# Reading an antibody interface with a FeoC-like regulator

The target is a FeoC-like transcriptional regulator from Kushneria: MQSLDSLELAILTRLLNTGRHQRVYVKAIEFGVPDVEFTRAIRYLYKRGLIDAIWQEKATCRPLCRLFRRPCFDCCCGRITEHGLNVVMAG

The starting binder is an antibody Fv: VH: QVQLQESGPGLVKPSQTLSLTCSFSGFSSSTSNMDVGWIRQPSGKGLEWLAHIIAGIIIYYNPSLKSRLTISKDTSKNQVSLKITSVTAADTAVYFCARININRQSLYSWGQGTLVTVSS VL: DIQMTQSTSSLSASVGDRVTITCRASQSIRNRLNWYQQKPGKAVKLLIYWASTLQSGVPSRFSGSGSGTDYTLTISSLQQEDFATYFCQQEYKIPWTFGQGTKLEIK

A model of the two together, with the target as the first chain:
């Protein structure tokens, strides 16, 4: 999975502009997306090693997230990793 | 209010390099990134995405054209440039530049476009 | 590459009509879809991003819907200034591909 979608690119660009050496606070509302989409994108980028991030899981999420007990969150503190930087700069 | 204007050579001979410039007016290069996408439209055809430059350093090219494209910026002139090498008649099109909203990656403000014709 | 298909290349309509323009992706694009308006002699205008979110300054008669592979742009009451060509575009996978366009003409 080498290609990133527009939300994933937006998150990486946001972190690149403001947070290379320490985590910065990032909110789902900055991107105009539902919490479930923000959560999916952050977890995907984290699992690929493109960001280093921490988040606080919420007790309640959209019905679909609750059905699978998958945590949702509307914000995180994150930074782009060296691998993430290499991926966006390679094109 | 920021305005974009494309400029180009109008006519280019086959095998030459096409150089296009997107000029920004109404802001200082010291306080903002020139987040720009390039799109072209051959006559009577649809739009084709060519390249993005974001945050001054993140560059994406259309993979089918990547070997022929170079995007660069000149902050002292408030300009973003696109070069296309080894042009053919297939590169004849109206070329647009457009501003990118980095939080959405959308092309929210387009220039008027500039026609480039590749002909002997 | 993800192909974006606008099956109708041209539509005729009258002022006041409700118009629907469709766009189909060759694979699911998770609502990473934009709509643009192009008029001769004018800059291309972003109407809708993220399938259904209206761009600032765009009249509320424009709306977008859809999911997965199937998306629509609706103009609820067509105005004289709405006669133009409309393009969809996906931003799910590079290259960011556009549909071929749908030209909306005066009946």
């Amino acid at each position: 999975m080498q290609s990133l979608d527009s939300l994933e690119l937006a998150i990486l660009t946001r972190l690149l502009n403001t947070g290379r050496h320490q985590r910065v606070y990032v909110k789902a509302i900055e991107f105009g997306v539902p919490d479930v989409e923000f959560t999916r994108a952050i977890r995907y980028l984290y699992k690929r090693g493109l960001i280093d991030a921490i988040w606080q899981e919420k007790a309640t999420c959209r019905p679909l997230c609750r059905l699978f007990r998958r945590p949702c969150f509307d914000c995180c503190c994150g930074r782009i990793t060296e691998h993430g930087l290499n991926v966006v700069m390679a094109g | 209010q920021v305005q974009l204007q494309e400029s180009g050579p109008g006519l280019v001979k086959p095998s030459q390099t096409l150089s296009l410039t997107c000029s920004f007016s109404g802001f200082s290069s010291s306080t903002s990134n020139m987040d720009v996408g390039w799109i072209r439209q051959p006559s009577g055809k649809g739009l084709e995405w060519l390249a993005h430059i974001i945050a001054g350093i993140i560059i994406y090219y259309n993979p089918s054209l990547k070997s022929r494209l170079t995007i660069s910026k000149d902050t002292s002139k408030n300009q973003v440039s696109l070069k296309i090498t080894s042009v053919t008649a297939a590169d004849t099109a109206v070329y647009f530049c457009a501003r990118i909203n980095i939080n959405r990656q959308s092309l929210y403000s387009w220039g008027q476009g500039t026609l480039v014709t590749v002909s002997s | 590459d993800i192909q974006m298909t606008q099956s109708t290349s041209s539509l005729s309509a009258s002022v006041g009509d409700r118009v629907t323009i469709t766009c189909r992706a060759s694979q699911s694009i998770r609502n990473r879809l934009n709509w643009y308006q192009q008029k001769p002699g004018k800059a291309v205008k972003l109407l809708i991003y993220w399938a259904s979110t209206l761009q600032s300054g765009v009249p509320s008669r424009f709306s977008g819907s859809g999911s997965g592979t199937d998306y629509t742009l609706t103009i609820s009451s067509l105005q004289q200034e709405d006669f133009a060509t409309y393009f969809c575009q996906q931003e799910y996978k590079i290259p960011w591909t556009f549909g071929q366009g749908t030209k909306l003409e005066i009946k």

Binder residues are marked VH or VL and numbered sequentially along each chain; residues without a chain label belong to the target. Every structure and binding outcome here is predicted rather than measured.

The site offers a largely nonpolar surface around L9, T13, L16 and V88, which faces VH CDR-H2 and CDR-H3. Beside it, VL meets a more polar patch of D5, S6, E37 and R40. Each variant is made from, and compared with, the best design so far, called the template.

## The nonpolar surface and S6

What happens with three conservative substitutions, VH I58V, VH Y60F and VL E91D?

Result: Predicted binding is essentially unchanged, and the starting template stays. VH V58 keeps V88 but loses L16, while VH F60 covers L9 and G91 as tyrosine does. VL D91 has less hold on S6. Elsewhere, VH N103 gains contact with E30 and F31, so gains may offset losses.

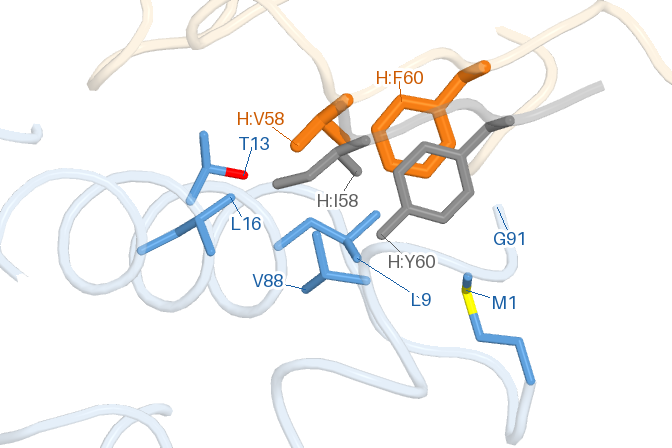
VH I58V and VH Y60F near L9, L16, V88 and G91, with old side chains gray, new ones orange and target residues blue. Here and below, any dashes link polar atoms that lie close in one sampled model; the text follows the consensus of the predictions, so the two can differ.

How does the design respond to VH Q105M with VL K93R?

Result: Predicted binding is improved, and both substitutions enter the template. VH M105 lies against S6, L9 and A10, as glutamine does, but its nonpolar side chain plausibly suits L9 and A10 better. VL R93, like the lysine, only grazes the target. VH N103 again engages E30 and F31. Neither substitution can be credited alone.

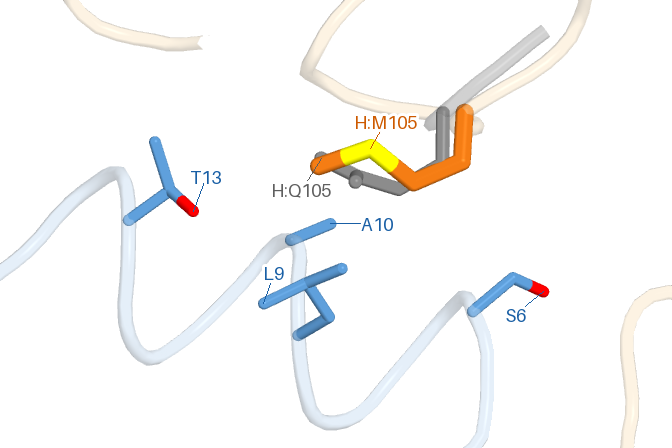
VH Q105M beside S6, L9, A10 and T13.

What if an acid facing S6 becomes a shorter amide, VL E91N?

Result: The variant comes out ahead in the prediction and becomes the template. VL N91 keeps glutamate's main-chain hydrogen bond with S6 and adds packing and further hydrogen bonding, including through its side chain. A neutral amide that can both donate and accept appears well matched to this serine.

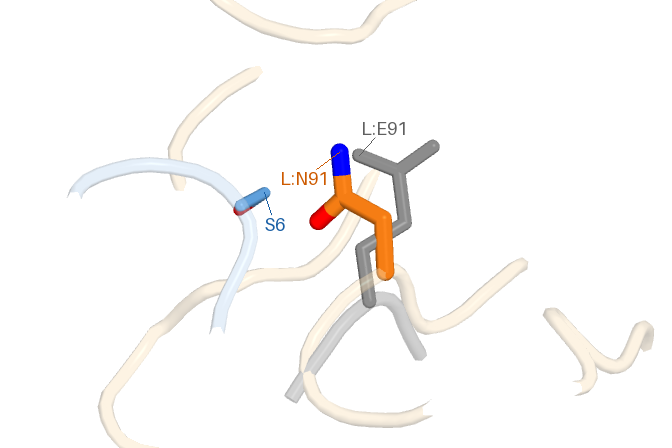
VL E91N next to S6.

What follows from pairing VH I58V with VH N103P?

Result: Predicted affinity decreases, so the pair is dropped. VH V58 again loses L16. VH P103 still touches F31 but gives up asparagine's hydrogen bond to the E30 backbone, a plausible cost of a residue with no donor. VL W50 also loses contact with S6, L7 and F31.

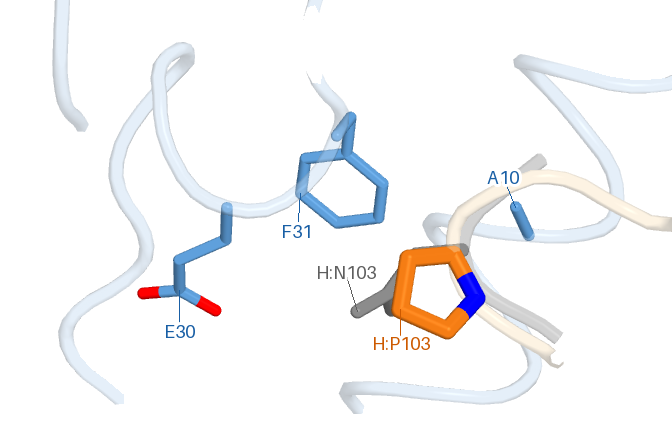
VH N103P with A10, E30 and F31.

## The charged patch and the rim

Where do VH I58V, VH Y60H and VL R32Y take the design?

Result: Predicted affinity increases, and all three are carried forward. VL R32 forms salt bridges with D5 and E37 but sits near the like-charged R40. Tyrosine hydrogen-bonds to all three and packs along D5, S6, L7 and E37, which may relieve repulsion while preserving polar pairing. VH H60 retains the old tyrosine's contacts, including a bond to the V88 backbone, and VH V58 trades L16 for M89. The gain belongs to the combination.

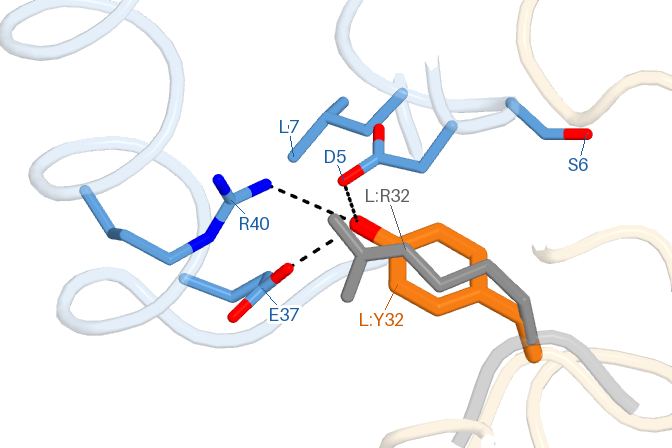
VL R32Y among D5, S6, L7, E37 and R40.

What does the framework substitution VL Y49V do?

Result: Predicted binding is about the same, and the template is kept. Tyrosine only brushes G32 and valine makes no lasting contact, so little seems to be at stake.

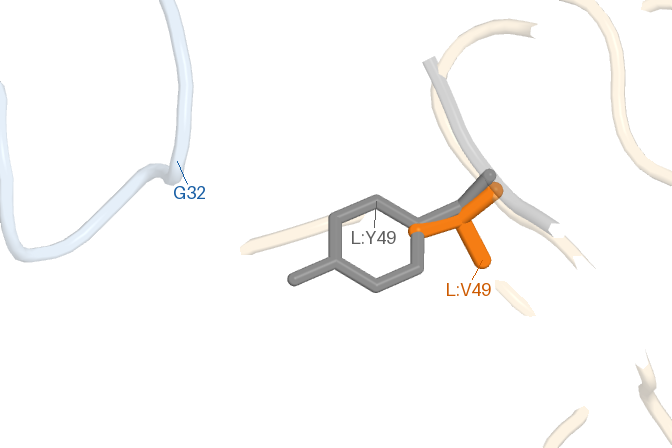
VL Y49V near G32.

And a polar residue in CDR-H3, VH I102N?

Result: The prediction stays level, leaving the template as it is. Isoleucine here only skims A10, T13 and N17, and asparagine skims the first two. Such loose contact probably explains the tolerance.

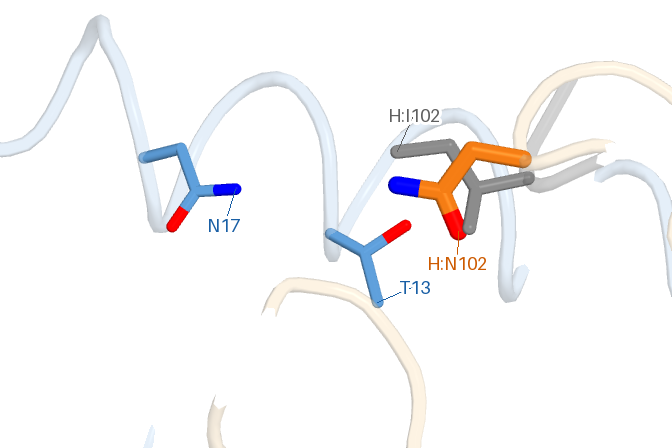
VH I102N near T13 and N17.

## CDR-L3 and the VH loops

How do VH I59T and VL N91S fare together?

Result: They come out far behind in the prediction and are discarded. VH I59 has only a glancing contact with G91 to lose. VL S91 keeps a bond from its backbone to S6 but loses asparagine's other bonds and packing there. That seems the likelier cause, although VL Y92 picks up bonds to S6 and neither substitution is tested alone.

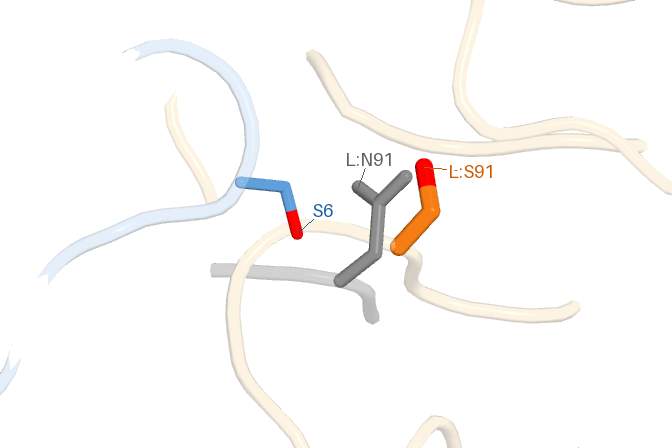
VL N91S beside S6.

What about VH I57T, VL N91E and VL W96D?

Result: The set is computed to be strongly unfavorable and is not kept. In the template, VH I57 rests on L16 and M89, VL N91 bonds with S6, and VL W96 lightly touches S6 and L9. The variant cannot be placed reliably, so its contacts are unknown. Bringing two acids toward D5 and the nonpolar L9 is one possible problem.

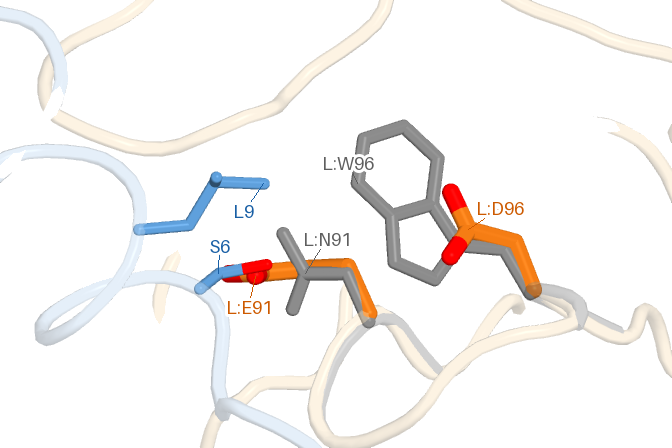
VL N91E and VL W96D near S6 and L9, with the variant overlaid on the template's pose.

What is the effect of combining VH I59K, VH N103P and VH M105L?

Result: Predicted binding is reduced, and the template stands. VH K59 remains peripheral, and VH L105 covers the same residues as methionine. VH P103 again loses the E30 bond, and VL N91 loses its main-chain bond with S6; these polar losses may account for the decline.

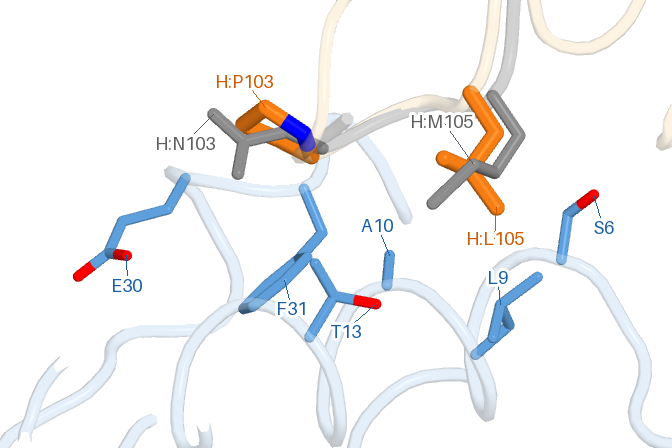
VH M105L and VH N103P with S6, L9, A10, E30 and F31.

What does a larger side chain do in VH A55H?

Result: Predicted affinity holds roughly steady, so alanine stays. Histidine keeps the T13 contact, reaches L16 and hydrogen-bonds to N17, but VH I57 loses L16. Added contact at one position need not be a net gain.

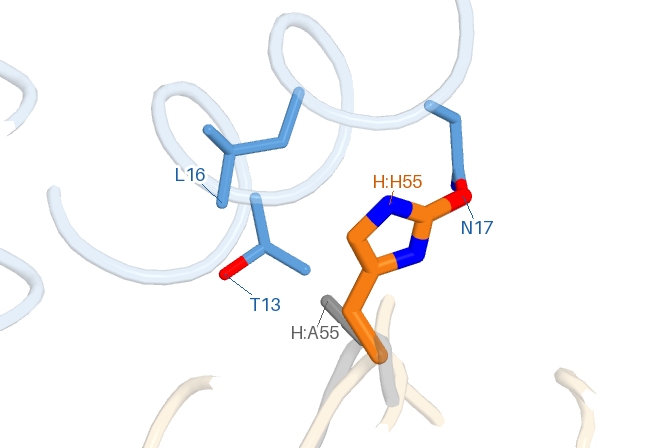
VH A55H against T13, L16 and N17.

Where do VH N103V, VL Y49H and VL W50V lead?

Result: Predicted binding is sharply reduced, and none is adopted. VL W50 spreads over V33, P34 and E37, whereas valine finds no stable partner. VH V103 loses the E30 bond, and VL H49 loses a faint touch on G32. VL Y32 and VL N91 also shed hydrogen bonds, suggesting that the disturbance spreads.

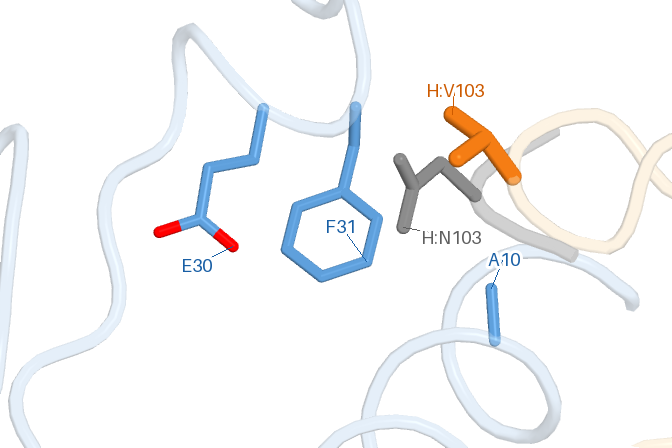
VH N103V near A10, E30 and F31.

What if VH I54L accompanies VH N103P and VH M105L?

Result: This trio is predicted to impair binding and is set aside. VH L54 keeps L9 but loses T13, while VH L105 preserves methionine's contacts. VH P103 lies against E30 and F31 without the hydrogen bond, and VL N91 loses part of its bonding to S6. Packing alone may not replace these bonds.

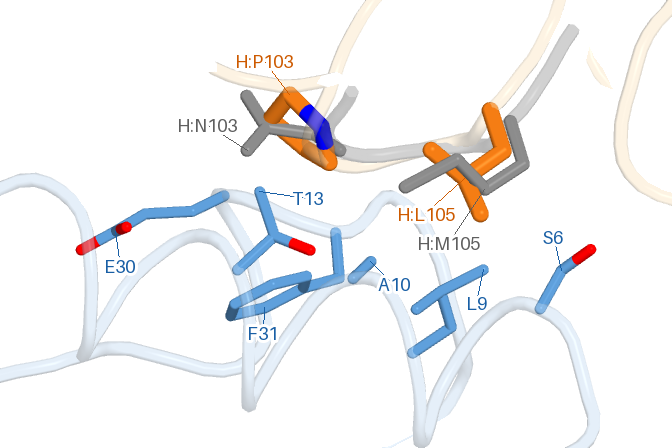
VH M105L and VH N103P beside S6, L9, T13, E30 and F31.

## CDR-H2 along the helices

How does the template take VH A55S with VH V58F?

Result: The variant falls behind in the prediction and is not retained. VH S55 exchanges T13 packing for a hydrogen bond to N17, and VH F58 adds T13, L16 and L85 to valine's partners. Yet VH I54 loses L9, and both VH H60 and VL N91 lose bonds to the target backbone. The bulky ring may shift how the Fv sits.

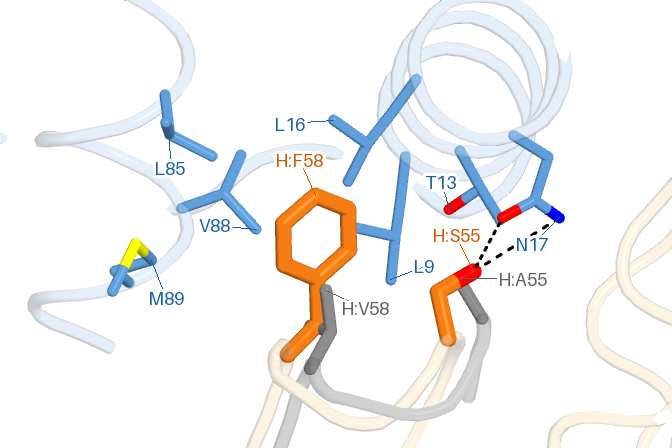
VH V58F and VH A55S among T13, L16, N17, L85, V88 and M89.

What does VH I54L do by itself?

Result: Predicted binding is effectively unchanged, and isoleucine remains. Leucine holds L9, while both it and VH A55 lose T13. This suggests that the earlier trio's decline owes more to VH N103P, VH M105L or the combination.

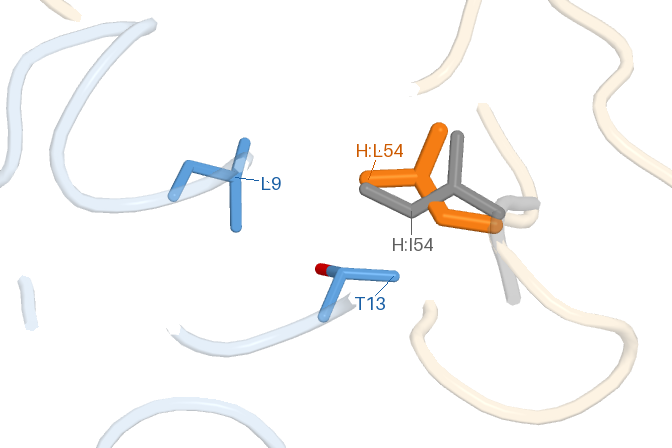
VH I54L beside L9 and T13.

## CDR-L1 and the VH contacts

What comes of VH H60V, VH R104W and VL R30N?

Result: Predicted affinity decreases steeply, and the template is retained. No trustworthy pose emerges, so new contacts cannot explain the drop. The substitutions remove the histidine that bonds to V88 and the arginine that pairs with E37, and put a large ring at a position that only brushes S6 and F31. Any of these could contribute.

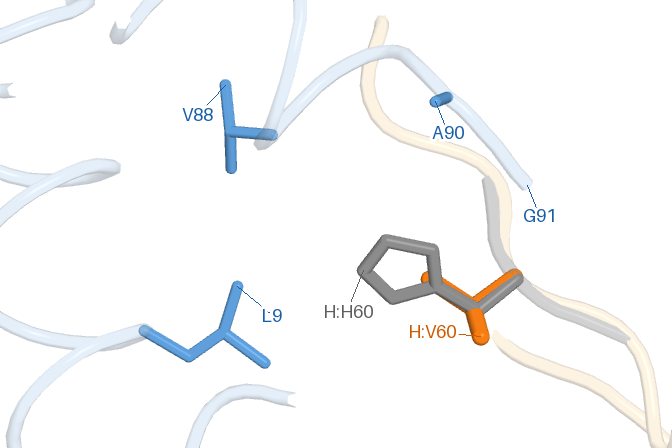
VH H60V near L9, V88, A90 and G91, with the variant superimposed on the template's pose.

How does VH R104H fare on its own?

Result: It is computed to be about neutral and is not carried forward. Like arginine, histidine makes only slight contact with S6 and F31. VH I54 and VH A55 lose T13, again at no evident cost.

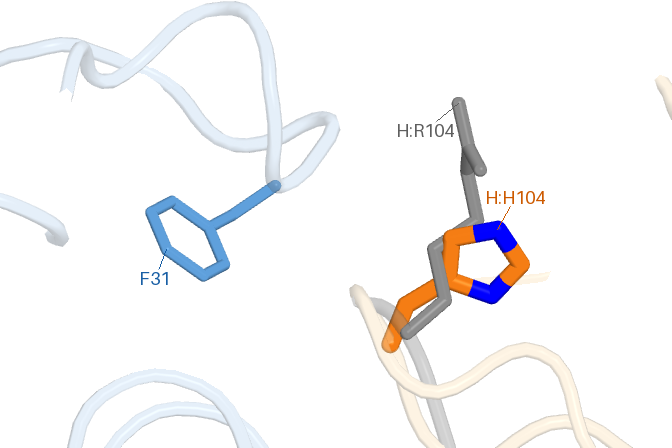
VH R104H near F31.

What happens with VL R30L and VL Y49F?

Result: The pair is computed to be unfavorable, so the template stays. Leucine loses the E37 salt bridge, and VL Y32 also lets go of E37. VL F49 gives up only the faint G32 contact, which VL Y49V loses without penalty. The likelier cost is therefore at E37, even though a positive charge near R40 is removed.

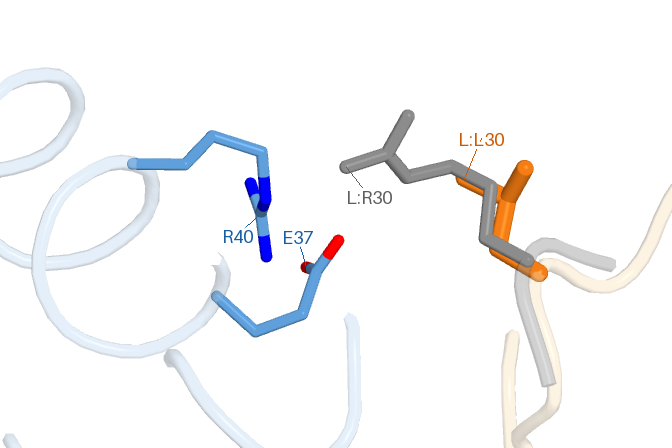
VL R30L with E37 and R40.

## The whole interface

The best design carries VH I58V, VH Y60H, VH Q105M, VL R32Y, VL E91N and VL K93R, and its predicted binding is greatly improved over the start: VH: QVQLQESGPGLVKPSQTLSLTCSFSGFSSSTSNMDVGWIRQPSGKGLEWLAHIIAGIVIHYNPSLKSRLTISKDTSKNQVSLKITSVTAADTAVYFCARININRMSLYSWGQGTLVTVSS VL: DIQMTQSTSSLSASVGDRVTITCRASQSIRNYLNWYQQKPGKAVKLLIYWASTLQSGVPSRFSGSGSGTDYTLTISSLQQEDFATYFCQQNYRIPWTFGQGTKLEIK

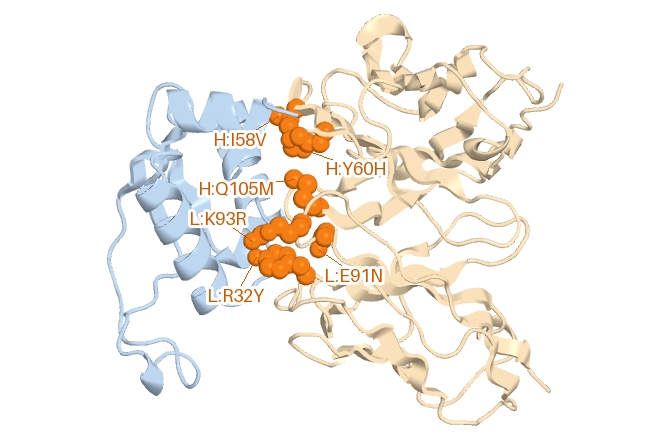
The final complex, with the target pale blue, the binder pale orange and side chains that differ from the start as orange spheres.

On the polar side, the predictions favor well-placed hydrogen bonding. Asparagine at VL 91, facing S6, is the one gain isolated by a single substitution. Combined variants support tyrosine at VL 32 between D5, E37 and R40, arginine at VL 30 for E37, a broad aromatic at VL 50 over V33 and P34, and asparagine at VH 103 for the E30 backbone.

On the nonpolar side, they favor methionine at VH 105 against L9 and A10, modest aliphatic residues at VH 54, 57 and 58, and a ring at VH 60 that can hydrogen-bond to the V88 backbone. VL 49 and VH 55, 102 and 104 each tolerate the single substitution tried, without gain.

The changes to avoid, all seen only in combinations, are added acids in CDR-L3, serine at VL 91, proline or valine at VH 103, a bulky ring at VH 58, and loss of VL R30 or VL W50. In these predictions, preserving the bonds to S6, E30 and E37 appears to matter more than covering extra surface.